# Mutating a minibinder against a short-chain dehydrogenase

Our target is a short-chain dehydrogenase from a Chloroflexota bacterium.

Target sequence: MNQNPYKEDKLGIFKNKSIIVTGGALGIGAAASEAFAFEEGNVTIMDINDEAGRKIEKKILEKGGNVQYISADAGIGSGCKKIVEKAVSSYGGVDIVFNNVGIQPPDSYLDAVDLPEEVWDRILDVNLKSRFLMAKYSIPYMRERGGGVLIHTASVQGLQSMGGVSAYAATKGGDLSLVRQLSLDFAKDNIRVVAINPGAIDTPMVRNAILGTGGDLELELEKTAEAHPI

Starting binder: MRRIAIIVLRIPADRARRLLEELEEDARRGRRERAELRIEDDDDHTRVSLSLRNENGDEVRVYAIFEGDIAVLLIIIPLN

Predicted structure:
Amino acid sequence: MNQNPYKEDKLGIFKNKSIIVTGGALGIGAAASEAFAFEEGNVTIMDINDEAGRKIEKKILEKGGNVQYISADAGIGSGCKKIVEKAVSSYGGVDIVFNNVGIQPPDSYLDAVDLPEEVWDRILDVNLKSRFLMAKYSIPYMRERGGGVLIHTASVQGLQSMGGVSAYAATKGGDLSLVRQLSLDFAKDNIRVVAINPGAIDTPMVRNAILGTGGDLELELEKTAEAHPI
Amino acid sequence: MRRIAIIVLRIPADRARRLLEELEEDARRGRRERAELRIEDDDDHTRVSLSLRNENGDEVRVYAIFEGDIAVLLIIIPLN
């Protein structure tokens, strides 16, 4: 990646913010980690792919970003607790959790009759339970800082049309319900919980917001519930 | 202290390409200052960074990752 550091145009949008990215070693998670770090965020990357995690950590550090890669399994409570504690010890708290981790193992494209229970359990642990665990451990620290944001990436597009994805489908539905409940429970703490809904976001409103040609962006974002001011 | 909006989109890759092309074109037509597009291939995906100055004079960042038929965009917009 070759962002343009010589423009002196880093806005510092995330300066002094402590940001956790789950599943942050590859793909969406890595790109999010880089973007957060580029805007001066203090990033903790959680993943189990240590080779990729160390690679992205090195890349961000070489560009002058603040990052740490921590090997931990998001499907396990001690893993989620460890990540939050590392973010707090290194960066003083937690402001943003980008819940990106998710799996659909190659051996899991089986109907409900044939899907082994342990594969079902693993998918639920990683794709759904991890979001609960991250909220459980991070929200107390967000309260101490006067608020925070939990961002949930809900699905892999394309899997919705496939057969043999019952565990994945259940985690998608469960995650949407979890987002609504956490948002209700913690709104008084100035903690926002948002989910990415691909079908509702790709609209002229987003294009106009980027170009600055729309109306009141904050009002329009509140209508969608998919994008939130920090 | 400036607030920001973070918009995350997960859409088909061809839709994302069209969106990025439209954004770059519209920014150039509306201003003298050009949109900057940078493309990096990294292992098994392509990453695109688009920076533009919008009609309000604010710098907007769009980070796009293309993986097969899917793209994920992370859009960062300053709030007034």

Every structure and binding outcome we will see is a computer prediction, not a measurement.

## Ile6 to Leu and Ser49 to Thr

We begin with the binder's Ile6, in its first strand, which rests against target Phe14. Its Ser49, in the third strand, has no lasting contact. This mutant is predicted to improve binding, so it becomes the parent, the design we build on and compare against.

The binder shifts, and Leu6 now meets target Ile230, while Thr49 still has no steady partner. Leucine's different branching may suit this hydrophobic patch, though we cannot separate the two mutations.

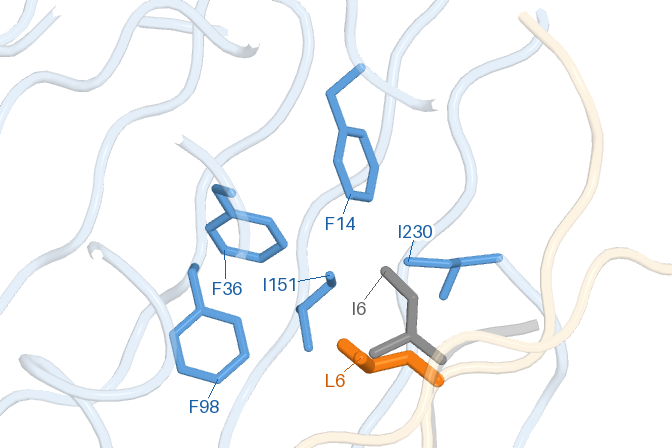
Ile6 to Leu near target Phe14, Phe36 and Ile230, with the old side chain gray, the new one orange and target residues blue. Each close-up shows one of several predicted models, with close polar atoms joined by dashes; the discussion ignores those that don't recur across predictions.

## Val60 to Trp and Tyr63 to Val

Both sit in the binder's fourth strand. Val60 touches target Ile210, while Tyr63 lies against target Ala35, Phe38 and Glu39, hydrogen bonding to the last. Together, the mutations are expected to reduce affinity sharply, and we keep the parent.

No reliable bound arrangement emerges. Tryptophan may be too bulky, or valine too small to replace the ring and its hydroxyl.

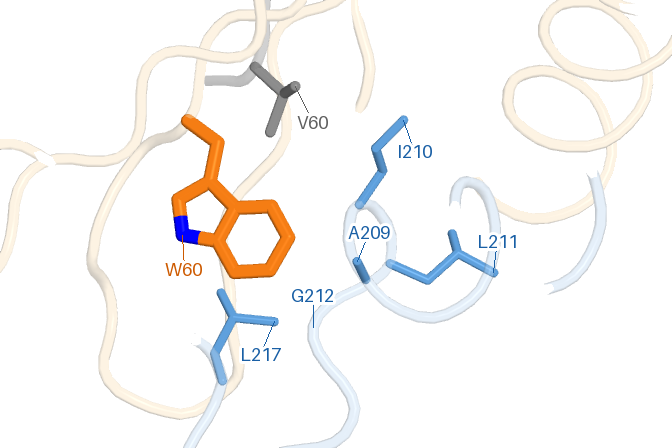
Val60 to Trp, shown with target Ala209, Ile210 and Leu211.

## Asp26 to Thr and Asp42 to Glu

The binder's helical Asp26 touches target Leu211, and its loop residue Asp42 forms a salt bridge with target Lys59. Predicted binding is essentially unchanged, so the parent stays.

Thr26 still reaches Leu211, and Glu42 still pairs with Lys59, which probably explains the tolerance.

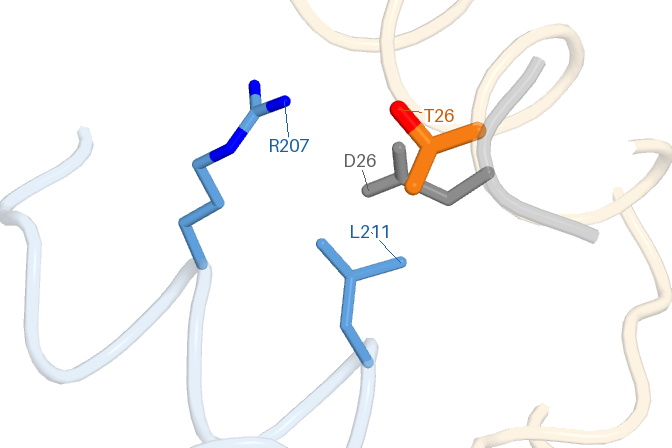
Asp26 to Thr beside target Arg207 and Leu211.

## Arg3 to His and Glu40 to Ala

Near the binder's N-terminus, Arg3 pairs with target Glu218, though it also lies near the like-charged target Arg192. Glu40, in the second strand, pairs with target Lys63. The mutant is predicted to impair binding, and we set it aside.

His3 and Ala40 only graze the target. Both salt bridges are gone, and either loss could be responsible.

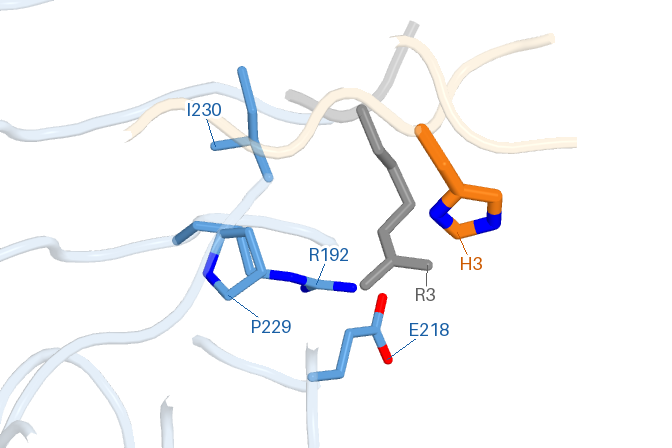
Arg3 to His among target Arg192, Glu218 and Ile230.

## Ile65 to Arg

Now consider a single mutation in the binder's fourth strand, where Ile65 touches target Ala31. Arginine here is expected to enhance affinity, giving us a new parent.

Arg65 lies along target Ala30 and Ala31 and forms a salt bridge with Glu34 on the same helix. The likely lesson is that arginine can do two jobs: its hydrocarbon stem covers small nonpolar residues while its charged tip reaches an acid.

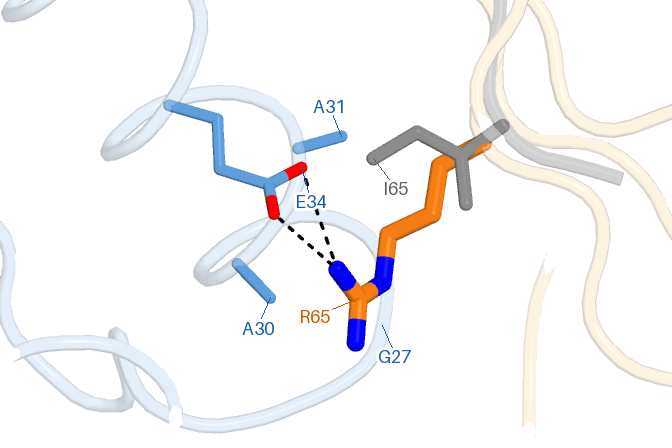
Ile65 to Arg alongside target Ala30, Ala31 and Glu34.

## Ile4 to Ser and Leu23 to Phe

In the binder's first strand, Ile4 nestles against target Ile13, Phe14 and Ile230, with a backbone hydrogen bond to Ile230. Leu23, in the binder's helix, touches target Ile210 and Leu211. We get a predicted impairment of binding and leave both behind.

Ser4 keeps the backbone bond but loses the packing, whereas Phe23 keeps its partners and adds target Arg207. That makes serine the likelier cause, although neither mutation is tested alone.

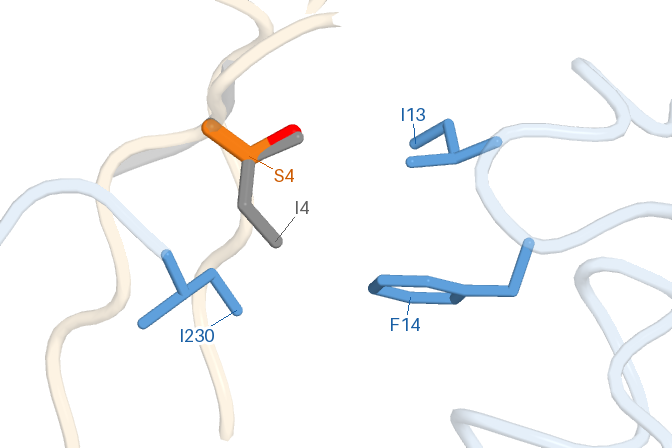
Ile4 to Ser next to target Ile13, Phe14 and Ile230.

## Ala5 to Tyr and Leu9 to Asp

Along that same binder strand, Ala5 scarcely reaches the target around Leu221, and Leu9 contacts target Gly199, Asp202 and Val206. This pair is expected to reduce affinity, so the parent stands.

Yet Tyr5 gains packing on target Leu221, Ala227, His228 and Pro229, and Asp9 hydrogen bonds to the backbone of target Gly199 and Ile201. The contacts alone do not explain the result. Stripping water from a charged aspartate may cost more than those bonds return.

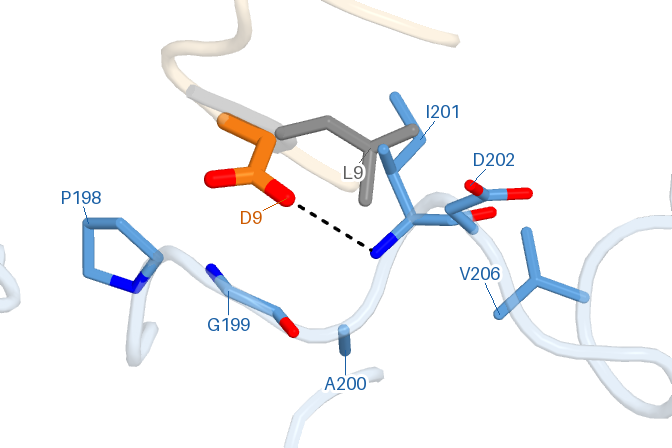
Leu9 to Asp by target Pro198, Gly199, Ile201 and Asp202.

## Arg10 to Gln and Leu74 to Val

The binder's Arg10 touches target Val156 and makes a backbone hydrogen bond with target Gly199. Leu74, in the fifth strand, meets target Ala31 and Ala32. Here the mutant is predicted to improve binding, and both mutations go forward.

Gln10 lies against target Ile28, with its backbone bond now to Pro198, and Val74 touches target Ala31 and Ala35. Removing a charge from nonpolar surroundings may help, as may valine's preference for strands.

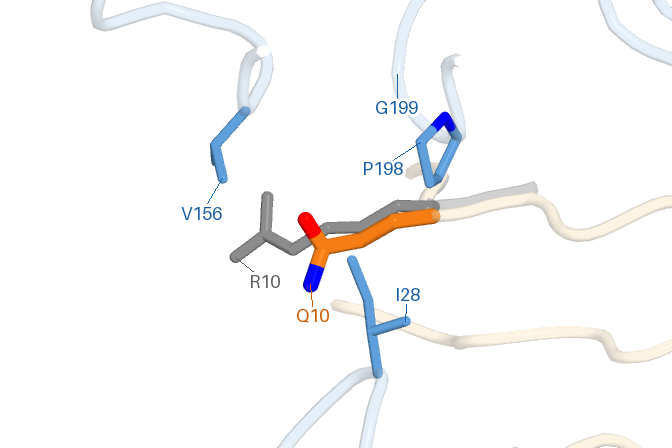
Arg10 to Gln with target Ile28, Val156, Pro198 and Gly199.

## Arg3 to Lys and Arg61 to Tyr

The binder's Arg3 pairs with target Glu218. Its fourth-strand Arg61 pairs with target Glu39 and hydrogen bonds to the backbone of target Asp9. These substitutions are expected to reduce affinity, and neither is kept.

Lys3 preserves its salt bridge, but Tyr61 trades both polar interactions for packing on target Leu11. We might therefore suspect position 61, without being able to clear the lysine.

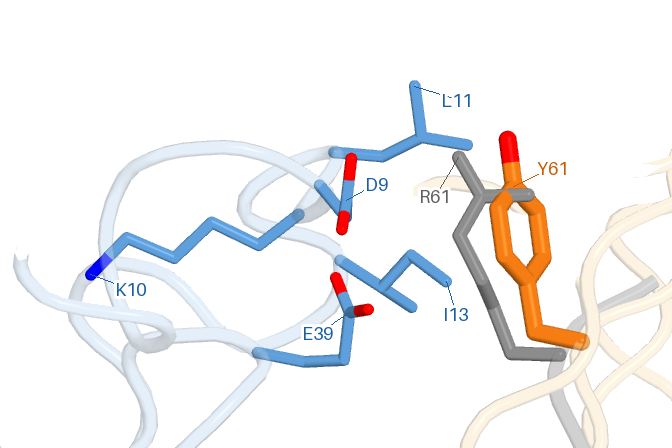
Arg61 to Tyr near target Asp9, Leu11 and Glu39.

## Ile75 to Arg

Ile75, in the binder's fifth strand, sits against target Ile210. On its own, this mutation is predicted to impair binding severely, so we return to the parent.

Arg75 still touches Ile210 and hydrogen bonds to the backbone of target Ala209, Ile210 and Gly212, but the binder shifts and its first strand loses contacts with target Pro198, Val206 and Leu221. Unlike Arg65, this arginine finds no acidic partner, and accommodating it probably disturbs the surrounding packing.

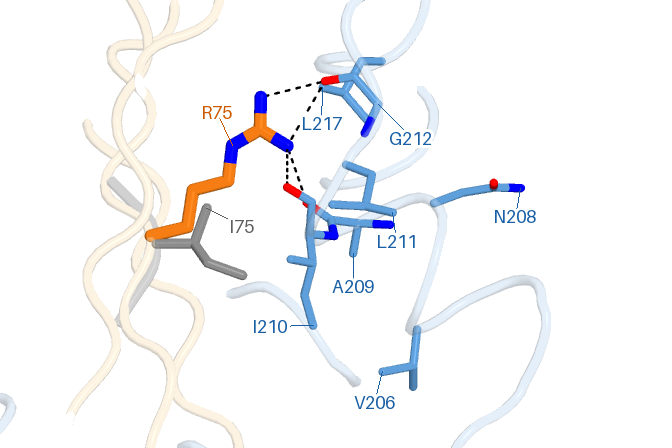
Ile75 to Arg beside target Ala209, Ile210 and Gly212.

## Leu23 to Glu

Back in the binder's helix, Leu23 now covers target Arg207, Ile210 and Leu211. With glutamate in its place, affinity is expected to fall, and the parent remains.

Glu23 touches only Ile210 and forms no salt bridge with Arg207. This spot appears to need hydrophobic cover, despite the positive charge nearby.

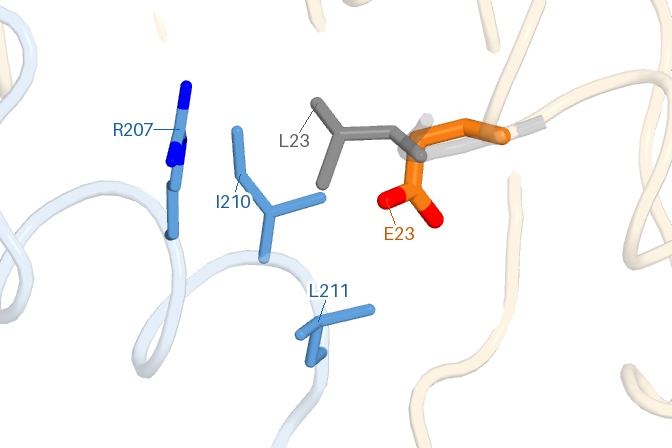
Leu23 to Glu facing target Arg207, Ile210 and Leu211.

## Val8 to Met and Leu19 to Thr

Val8, in the binder's first strand, contacts target Ile196 and Pro198, while helical Leu19 touches target Arg207. Expected affinity barely moves, so we carry neither forward.

Met8 keeps Pro198, reaches target Ile28 and Phe98, and gains a backbone bond with Gly199. Thr19 hydrogen bonds to target Asp202. Meanwhile, the Ile196 and Arg207 contacts of these two residues disappear, so gains and losses may cancel.

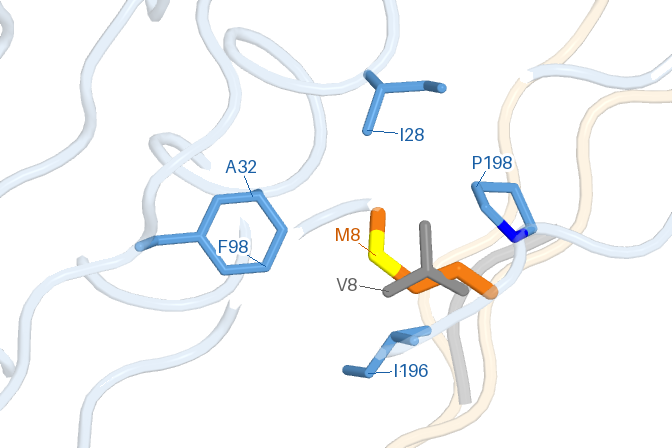
Val8 to Met among target Ile28, Phe98, Ile196 and Pro198.

## Met1 to Asp and Leu6 to Gln

The binder's Met1 rests on target Phe14 and Lys17. Its Leu6 contacts target Phe36 and Ile230 and makes a backbone hydrogen bond with His228. A large loss of affinity is predicted, and we discard the mutant.

Asp1 has no lasting contact. Gln6 retains the backbone bond and Ile230, but loses Phe36. A polar amide in this hydrophobic patch is a plausible cause, though Asp1 may contribute.

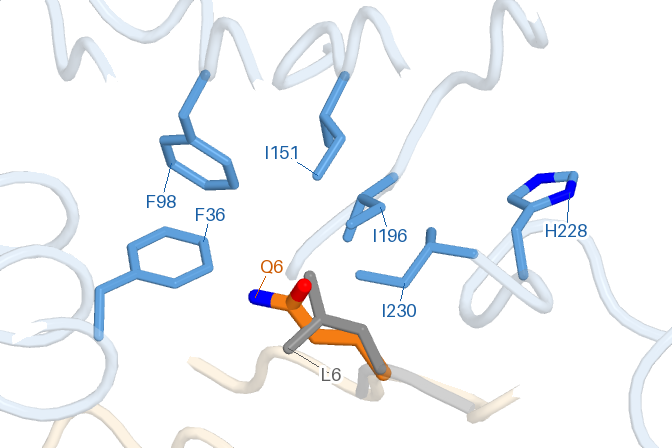
Leu6 to Gln with target Phe36, His228 and Ile230.

## Glu55 to Ala and Ile76 to Phe

Glu55, in a binder loop, makes a backbone hydrogen bond with target Leu211. Ile76, in the fifth strand, touches target Ile13 and Phe14. The combination is expected to enhance affinity and takes over as parent.

Ala55 keeps the backbone bond and settles against target Gly212. Phe76 keeps both partners and extends to target Ala35, Phe36 and Glu39. The ring seems to fill available space, although alanine may share the credit.

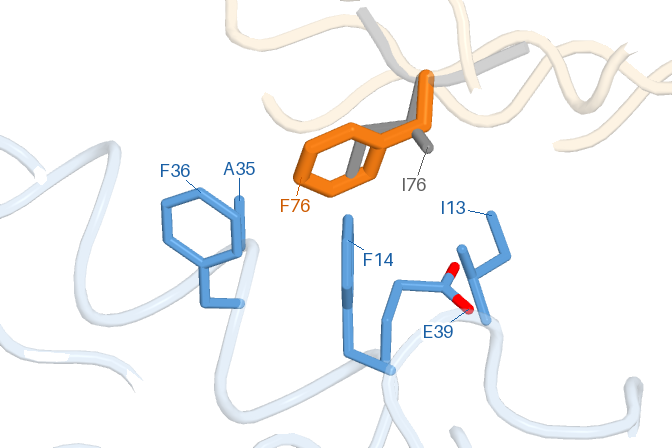
Ile76 to Phe amid target Ile13, Phe14, Ala35, Phe36 and Glu39.

## Glu40 to Asp and Val74 to Ile

The binder's Glu40 pairs with target Lys63 and both touches and hydrogen bonds to target Tyr6. Its Val74 meets target Ala31 and Ala35. We see no appreciable change in predicted binding and keep the parent.

Asp40 loses Tyr6 but holds the salt bridge, while Ile74 adds target Ala32. Preserving charge and hydrophobic character may be enough here.

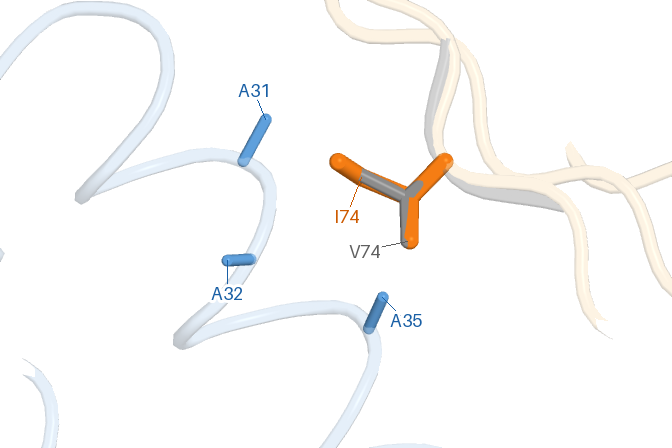
Val74 to Ile against target Ala31, Ala32 and Ala35.

## Met1 to Arg and Leu79 to Tyr

At opposite ends of the binder, Met1 touches target Phe14 and Lys17, and Leu79 touches target Leu217 and Glu218. Affinity is expected to stay about level, so the parent is retained.

Arg1 makes no steady contact, and Tyr79 adds target Leu221. Unless these offset each other, Met1's contacts matter little, which would point toward Gln6 as the earlier problem.

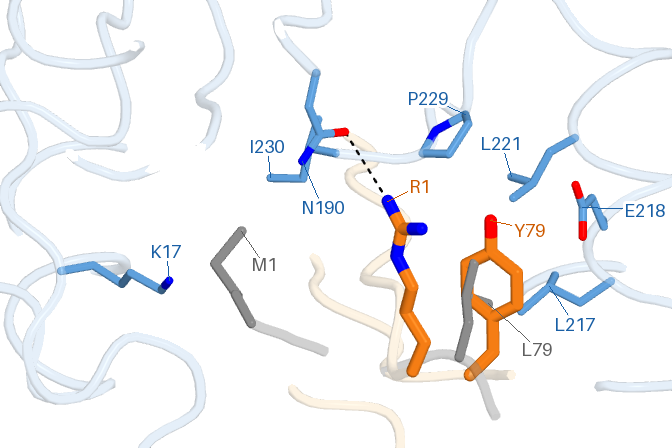
Leu79 to Tyr and Met1 to Arg, with target Lys17, Leu217, Glu218 and Leu221.

## What the predictions favor

The best design carries Ile6 to Leu, Arg10 to Gln, Ser49 to Thr, Glu55 to Ala, Ile65 to Arg, Leu74 to Val and Ile76 to Phe. It is predicted to bind far better than the starting binder, with a confidently modelled interface.

Final binder: MRRIALIVLQIPADRARRLLEELEEDARRGRRERAELRIEDDDDHTRVTLSLRNANGDEVRVYARFEGDIAVLVIFIPLN

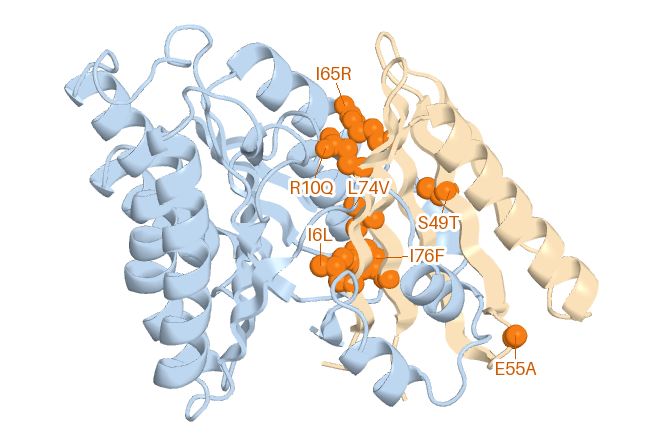
The final complex, with the target pale blue, the binder pale orange and side chains that differ from the start as orange spheres.

So what does this target want? The predictions favor a hydrophobic center, anchored by backbone hydrogen bonds from the binder's first strand to target Gly199, His228 and Ile230. Binder Ile4 and Phe76 cover target Ile13 and Phe14, Leu6 meets target Ile151 and Ile230, and valine or isoleucine at binder position 74 fits the target's helical alanines. Binder Leu23 and Ile75 supply nonpolar cover for target Ile210.

Charges are favored where they find partners: binder Arg65 with target Glu34, Arg61 with target Glu39, and acids at binder positions 40 and 42 with target Lys63 and Lys59.

The clearest things to avoid are glutamate at binder position 23 and arginine at 75. The paired mutations also caution against polar residues at binder positions 4, 6 and 9, and against enlarging Val60 while shrinking Tyr63. Extra hydrogen bonds are not predicted to be a dependable substitute for well-fitted hydrophobic packing.